Side-chain replacements in a nanobody modelled against a Coat F domain protein

The binder, a nanobody, covers a largely helical surface of the Coat F domain protein from Clostridiaceae, where tyrosines and aliphatic side chains lie among polar ones. All structures and outcomes described here come from computation, not from measurement.

Target: MENKQIEANNLKVIQDQLSHEALMNKKYSEYAGMCNDTQLKDLCNQACQVHKQNFNSLKSYLDSHQ

Starting binder: QVQLQESGGGLVQAGGSLRLSCVASGRSLDYDLNVWFRQAPGKERKFVAAIVEGLTQYAESVKGRFTISRDNAKNTVHLQMNSLKPEDTAVYYCHSHDILTLEHYWGKGTQVTVSS

Modelled complex:
């Protein structure tokens, strides 16, 4: 049985985590743009993608439990 | 106020192993990009290995022989160096870059000497 509503305290935790994932995605993207070393740039792009995927997963969960 | 302190360097025979440590004080390494660089006499400082949030990258010359890791509880970055070659002889520097503020920090370096 699926719960289609999110308890208010859990909603705030999810929203705070969404903000964190968006911030980290943005910061790693900015740093990757400043890297001249291709290996460090690649590493930062990987971290950027991890936070993007985390954001998308949390958002999909939030959207499906409105 | 922020300090990085390397340890674990020394003299070792070719084929041997060393484990370098870099302990940070004055700030947390949690989201930092942590990098090991090395500089051989008369050469430019070169990238060796990096770690950020458990993701790792290595210079081609050390892949399969070196492993970077981070112990967040001890605020320490390690470099495990196996199958050492004379070409690995260098001063090894710990570097930490705060992705949020863009500030960076360097250790003083630790000497690794690999004899044939």
């Amino acid at each position: 049985m699926e719960n289609k509503q999110i308890e208010a305290n859990n909603l705030k935790v999810i929203q705070d985590q969404l903000s964190h994932e968006a911030l980290m995605n943005k910061k790693y993207s900015e740093y990757a743009g400043m890297c001249n070393d291709t290996q460090l740039k690649d590493l930062c792009n990987q971290a950027c993608q991890v936070h993007k995927q985390n954001f998308n997963s949390l958002k999909s969960y939030l959207d499906s439990h409105q | 106020q922020v300090q990085l302190q390397e340890s674990g360097g020394g003299l070792v025979q070719a084929g041997g192993s060393l484990r370098l440590s870099c302990v940070a004080s004055g700030r947390s390494l949690d989201y930092d990009l942590n990098v090991w660089f090395r500089q051989a006499p008369g050469k430019e400082r070169k990238f060796v290995a990096a770690i950020v949030e458990g993701l790792t990258q290595y210079a081609e010359s050390v892949k399969g022989r070196f492993t970077i890791s981070r112990d967040n509880a001890k605020n320490t970055v390690h470099l495990q160096m196996n199958s050492l070659k004379p070409e690995d002889t260098a001063v090894y520097y710990c570097h930490s870059h705060d992705i949020l503020t863009l500030e960076h920090y360097w250790g003083k370096g630790t000497q690794v000497t690999v004899s044939s």

Nanobody residues are numbered sequentially. Each mutant is compared with the baseline, the best design up to that point.

1. Gln57 to Glu, in CDR2, is predicted to weaken binding. Gln57 hydrogen-bonds to target Asp42 and lies against Leu43, whereas the mutant cannot be placed with confidence. An acid beside Asp42 may be unfavorable in this background, but the cause remains uncertain. Gln57 is kept.

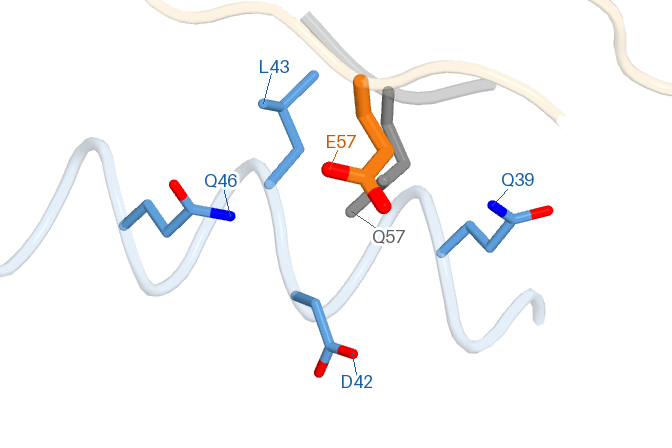
Gln57 to Glu near target Gln39, Asp42, Leu43 and Gln46, with the old side chain gray, the new one orange and target residues blue. Here and below, any dashes link polar atoms that lie close in one sampled model; the text follows the consensus of the predictions, so the two can differ.

2. With Ile99 to Leu, in CDR3, the baseline is expected to remain the better binder. Ile99 rests on target Lys27, Tyr28 and Tyr31, and the mutant has no reliable binding geometry. Since both side chains are hydrophobic and equal in size, the branching of isoleucine probably matters.

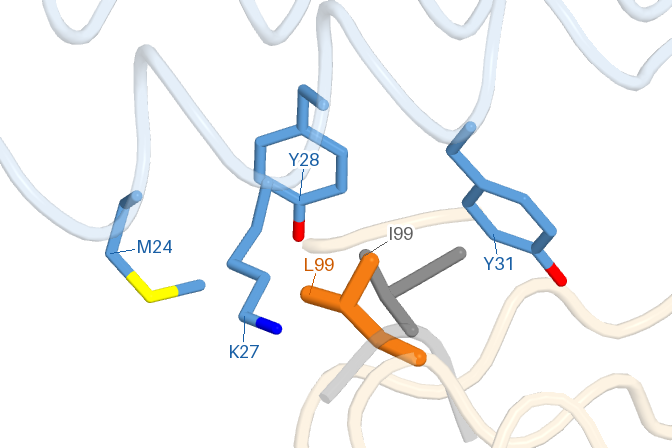
Ile99 to Leu near target Met24, Lys27, Tyr28 and Tyr31.

3. For His104 to Asp, in CDR3, the computed verdict is an improved binder. Neither side chain contacts the target steadily. Elsewhere, binder Phe47 reaches target Asp37 and Leu100 gains a backbone hydrogen bond to Lys27, while binder Tyr31 and Tyr58 lose hydrogen bonds. These mixed changes do not explain the gain. The mutant becomes the baseline.

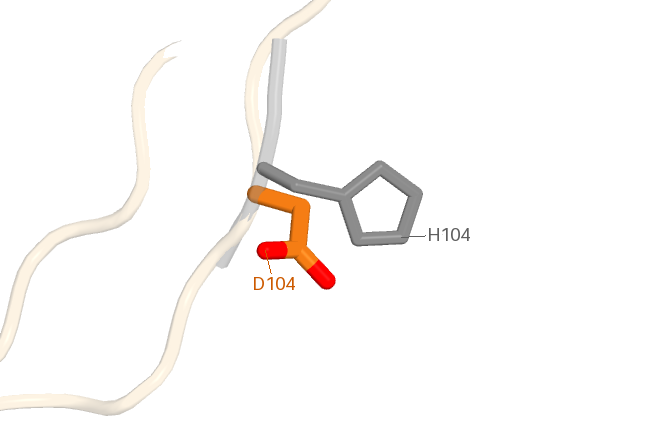
His104 to Asp, with no target residue near enough to show.

4. Asp30 to Ser in CDR1, with Gly54 to Arg in CDR2, leaves predicted binding about the same. Neither position engages the target steadily before or after, which may be why the altered charges matter little. Neither replacement is retained.

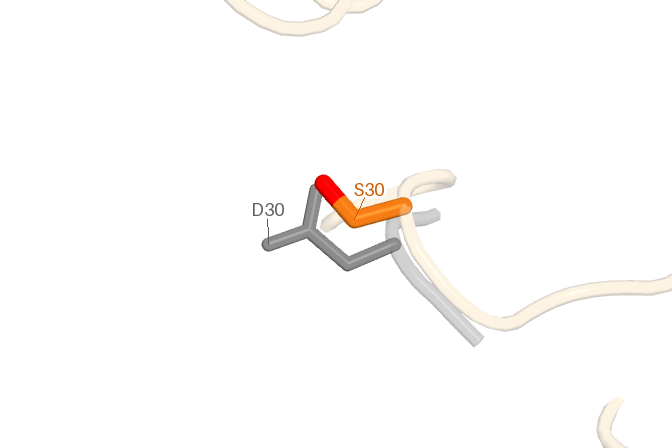
Asp30 to Ser, with no target residue within drawing range.

5. If Leu100 to Ser is made in CDR3, the baseline remains the stronger predicted binder. Leu100 packs against target Leu23 and hydrogen-bonds to Lys27 through the backbone, while serine only grazes Lys27. The short side chain seems unable to hold this part of the loop against the helix.

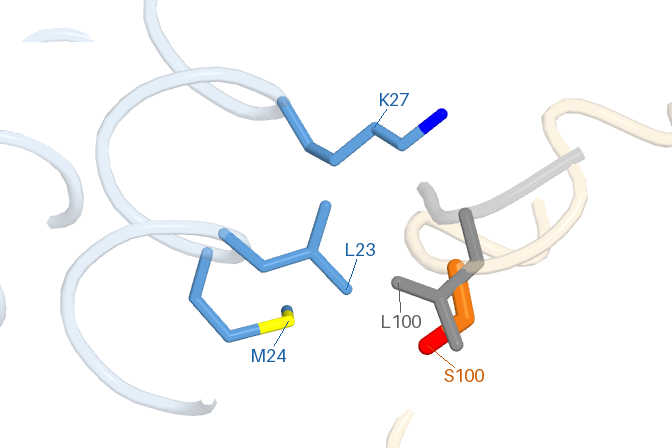
Leu100 to Ser near target Leu23, Met24 and Lys27.

6. Tyr58 to Ser with Leu100 to Glu is modelled as a roughly equivalent binder. Position 58, in CDR2, only brushes target Gln39 in either form. Glu100 keeps the backbone bond to Lys27 and packs on Met24 instead of Leu23. Length may therefore matter more than hydrophobicity at position 100, although the paired replacement clouds this inference. The baseline stands.

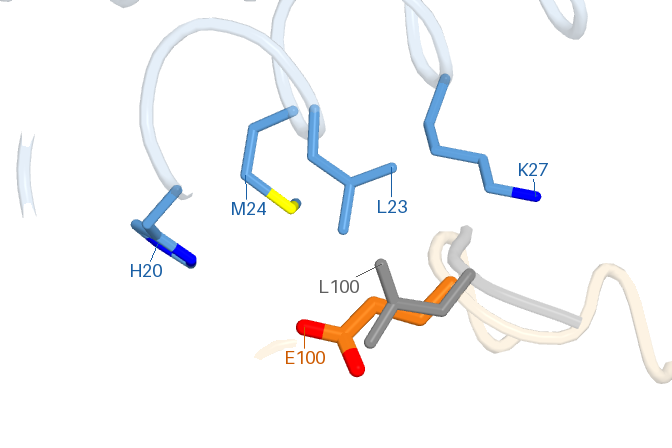
Leu100 to Glu near target His20, Leu23, Met24 and Lys27.

7. Leu55 to Phe with Tyr58 to Trp, both in CDR2, is predicted to make binding much weaker. Phe55 extends the leucine's contacts with target Gln46 and Ala47 to Leu43 and Val50, and Trp58 forms a backbone hydrogen bond to Gln39. However, binder Phe47 leaves target Asp37, and Leu100 loses its bond to Lys27. The added bulk may disturb the fit, but neither replacement can be blamed separately. Both are discarded.

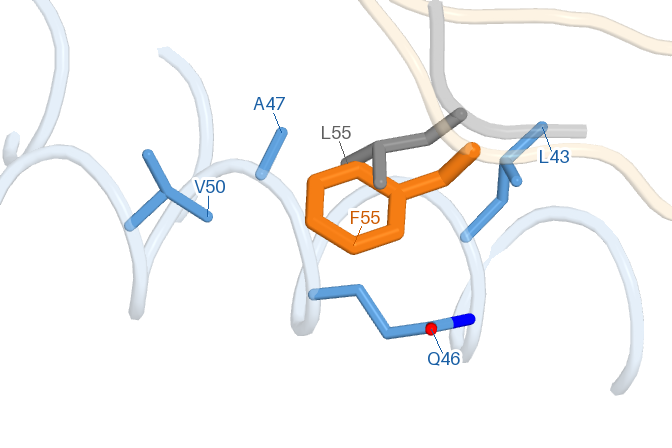
Leu55 to Phe near target Leu43, Gln46, Ala47 and Val50.

8. With Gly54 to Arg alone, the baseline is approximately matched in predicted binding. As in mutant 4, the arginine finds no stable partner on the target, so the position appears tolerant. Glycine is kept.

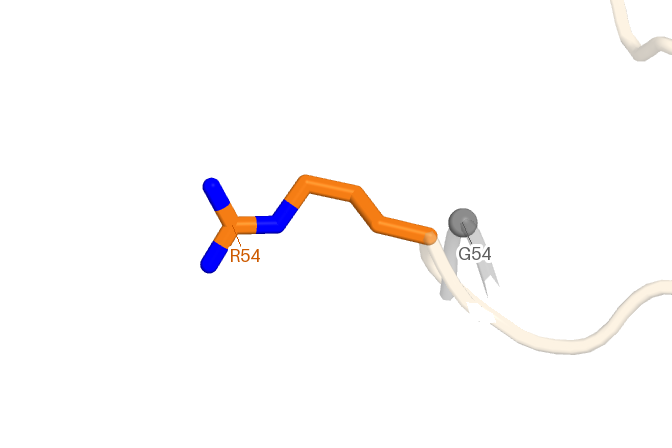
Gly54 to Arg, with no target residue close enough to appear.

9. Leu29 to Ser in CDR1, with Gln57 to Glu, is computed to be an improved binder. Position 29 makes no steady contact in either form. Glu57 keeps the packing on target Gln39 and Leu43 and hydrogen-bonds to Gln46 instead of Asp42, whose like charge remains close. Binder Tyr31 also regains a hydrogen bond to target His20. Glu57 fared worse in mutant 1, which lacked both Ser29 and Asp104, so its effect may depend on context and it cannot take the credit alone. Both replacements enter the baseline.

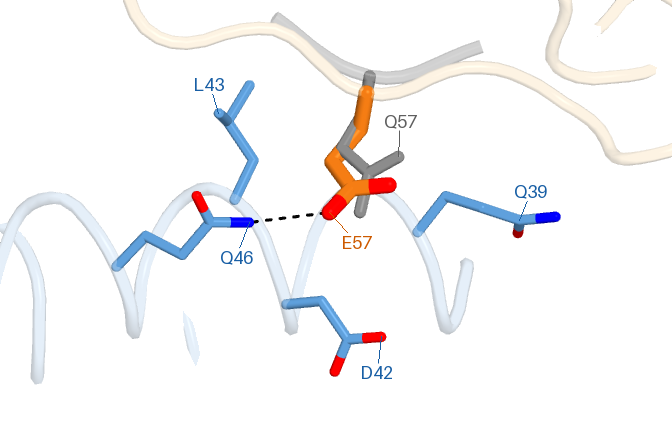
Gln57 to Glu beside target Gln39, Asp42, Leu43 and Gln46.

10. Leu102 to Gly, in CDR3, strengthens predicted binding. Leu102 touches target Met34 in the starting design but has no steady contact in the baseline, and glycine has none either. The contacts offer no explanation, though glycine might let the loop settle more easily. The replacement is carried forward.

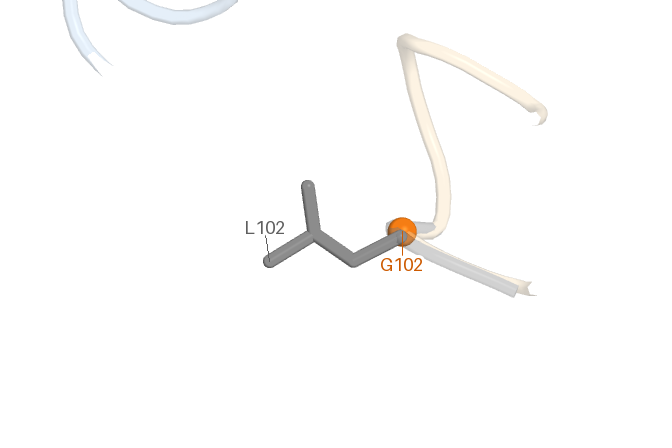
Leu102 to Gly, with no target residue near enough to draw.

11. If binder Tyr31 to Val is made in CDR1, the mutant is expected to bind about as well as the baseline. Valine keeps the packing on target Met24 but gives up both packing and a hydrogen bond with His20. The His20 contacts thus appear dispensable. Tyrosine nevertheless stays, as nothing is gained.

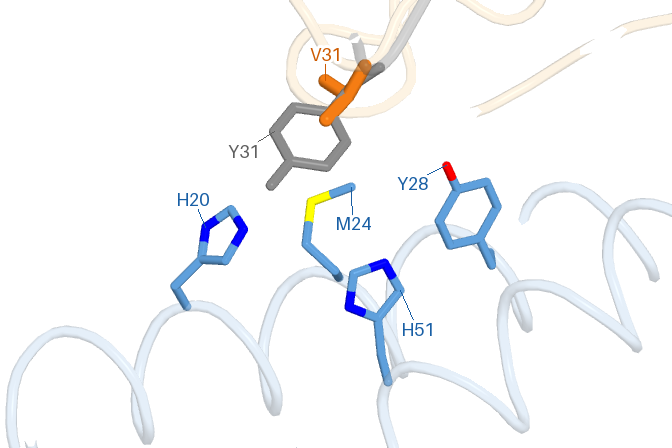
Binder Tyr31 to Val near target His20, Met24, Tyr28 and His51.

12. For Leu33 to Trp, in CDR1, the computed verdict is a severely impaired binder. Leu33 lies against target Tyr31 and Leu40. Tryptophan keeps Leu40 and reaches Cys35 and Cys44 but loses target Tyr31, while binder Ile99 leaves Lys27. New hydrogen bonds from CDR3 to target Tyr31 do not compensate, suggesting that the indole is too large for this hydrophobic site. Leucine is kept.

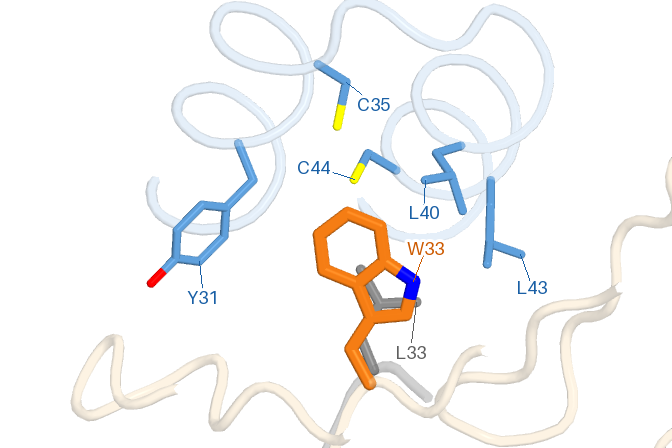
Leu33 to Trp near target Tyr31, Cys35, Leu40, Leu43 and Cys44.

13. Leu33 to Phe with Leu55 to Arg is predicted to weaken binding greatly. Phe33 adds target Leu43 and Cys44 to the existing Tyr31 and Leu40 contacts. Arg55 loses the packing on Gln46 and Ala47 and only skims the helix. Crowding at position 33, lost packing at 55, or both could be responsible. The baseline is unchanged.

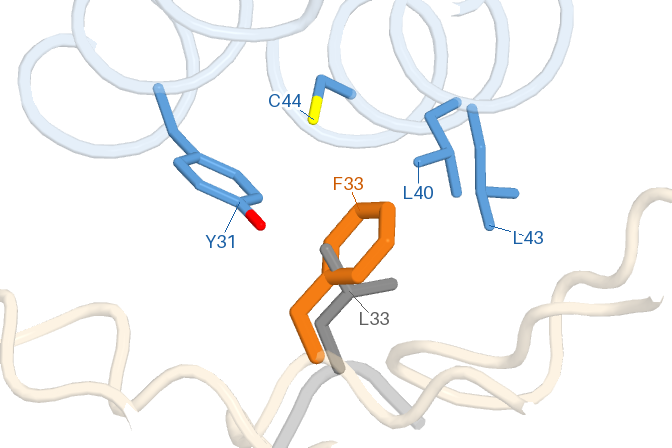
Leu33 to Phe near target Tyr31, Leu40, Leu43 and Cys44.

14. With Glu53 to Ser, in CDR2, the baseline is again the better predicted binder. Glu53 hydrogen-bonds to target Tyr28 and His51 and also packs on Tyr28. Serine makes no lasting contact, presumably because it is too short to reach these partners.

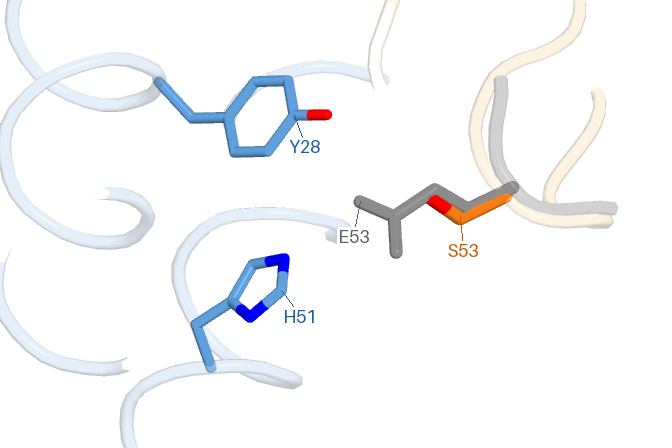
Glu53 to Ser near target Tyr28 and His51.

15. Leu33 to Asp with Leu100 to Met is modelled as a greatly impaired binder. The nanobody shifts on the target, both positions lose their steady contacts, and binder Tyr31 leaves target His20 and Met24. A carboxylate in the hydrophobic site at Leu40 is the likelier cause, although the replacements are not tested separately. Neither is kept.

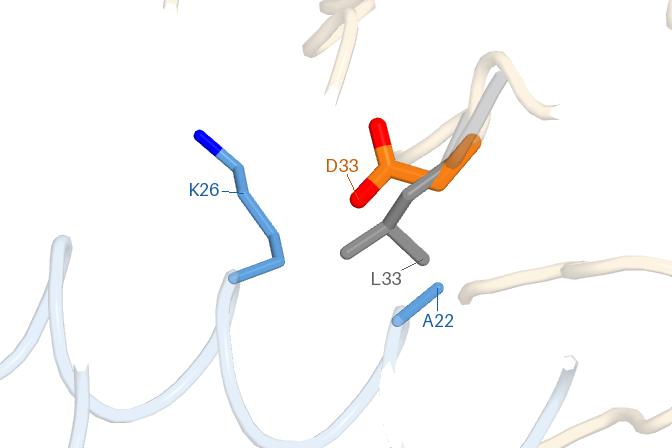
Leu33 to Asp near target Ala22 and Lys26, with the previous binder overlaid on the new pose.

16. Glu53 to Tyr makes predicted binding much weaker. The mutant has no dependable pose, so its contacts cannot be assigned. With mutant 14, this suggests that target Tyr28 and His51 suit a flexible carboxylate that accepts hydrogen bonds from both, rather than a hydroxyl on a short or bulky side chain. Glu53 stays.

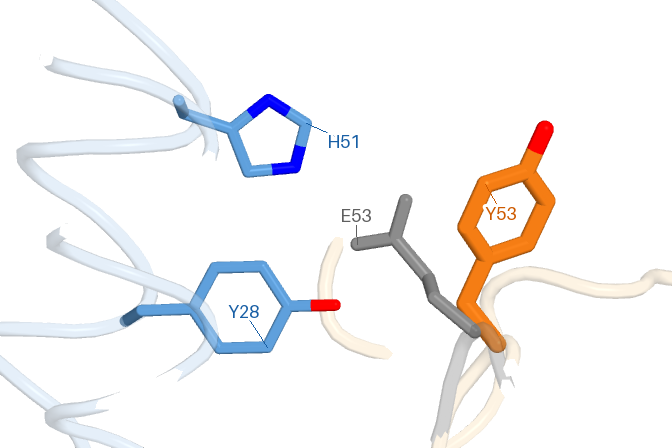
Glu53 to Tyr near target Tyr28 and His51, with the mutant overlaid on the earlier pose.

17. With Thr56 to Asp, in CDR2, the baseline is roughly matched in predicted binding. Both side chains make only glancing contact with target Leu43, which probably explains why the added charge is tolerated. Threonine is kept.

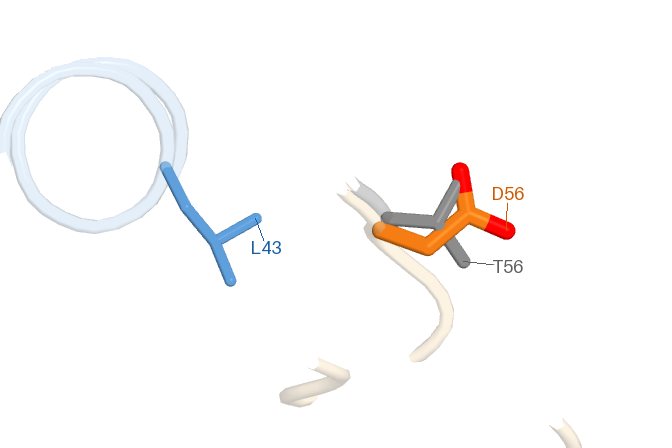
Thr56 to Asp near target Leu43.

The best design is mutant 10, which carries Leu29 to Ser, Gln57 to Glu, Leu102 to Gly and His104 to Asp. Its interface is modelled with confidence, and it is predicted to bind far better than the starting design.

Final binder: QVQLQESGGGLVQAGGSLRLSCVASGRSSDYDLNVWFRQAPGKERKFVAAIVEGLTEYAESVKGRFTISRDNAKNTVHLQMNSLKPEDTAVYYCHSHDILTGEDYWGKGTQVTVSS

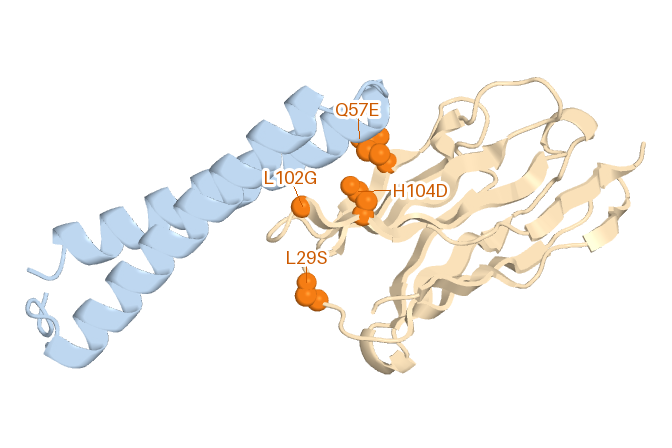
The final complex, with the target pale blue, the binder pale orange and the replaced side chains as orange spheres.

The predictions favor medium-sized aliphatic side chains on this target's hydrophobic surface: binder Leu33 against target Tyr31 and Leu40, Ile99 against Met24, Lys27, Tyr28 and Tyr31, and, less certainly, Leu55 against Gln46 and Ala47. Binder Phe47 and Val52 also pack at the interface but are untested. Position 53 favors glutamate, bridging target Tyr28 and His51. Position 100 appears to need enough length to pack on the helix while its backbone bonds to Lys27. Glu57, bonded to target Gln46, is favored only in the company of Ser29 and Asp104.

The predictions argue against shortening binder residues 53 or 100 to serine, against leucine at 99, and against tyrosine at 53 or tryptophan at 33. Other aromatic or charged replacements at 33 and 55 also fare badly, though only in combination, and extra contacts alone do not imply stronger predicted binding. Binder positions 30, 31, 54 and 56 tolerate the replacements tried. Positions without steady contact still deserve attention, since Asp104 and Gly102 each improve predicted binding.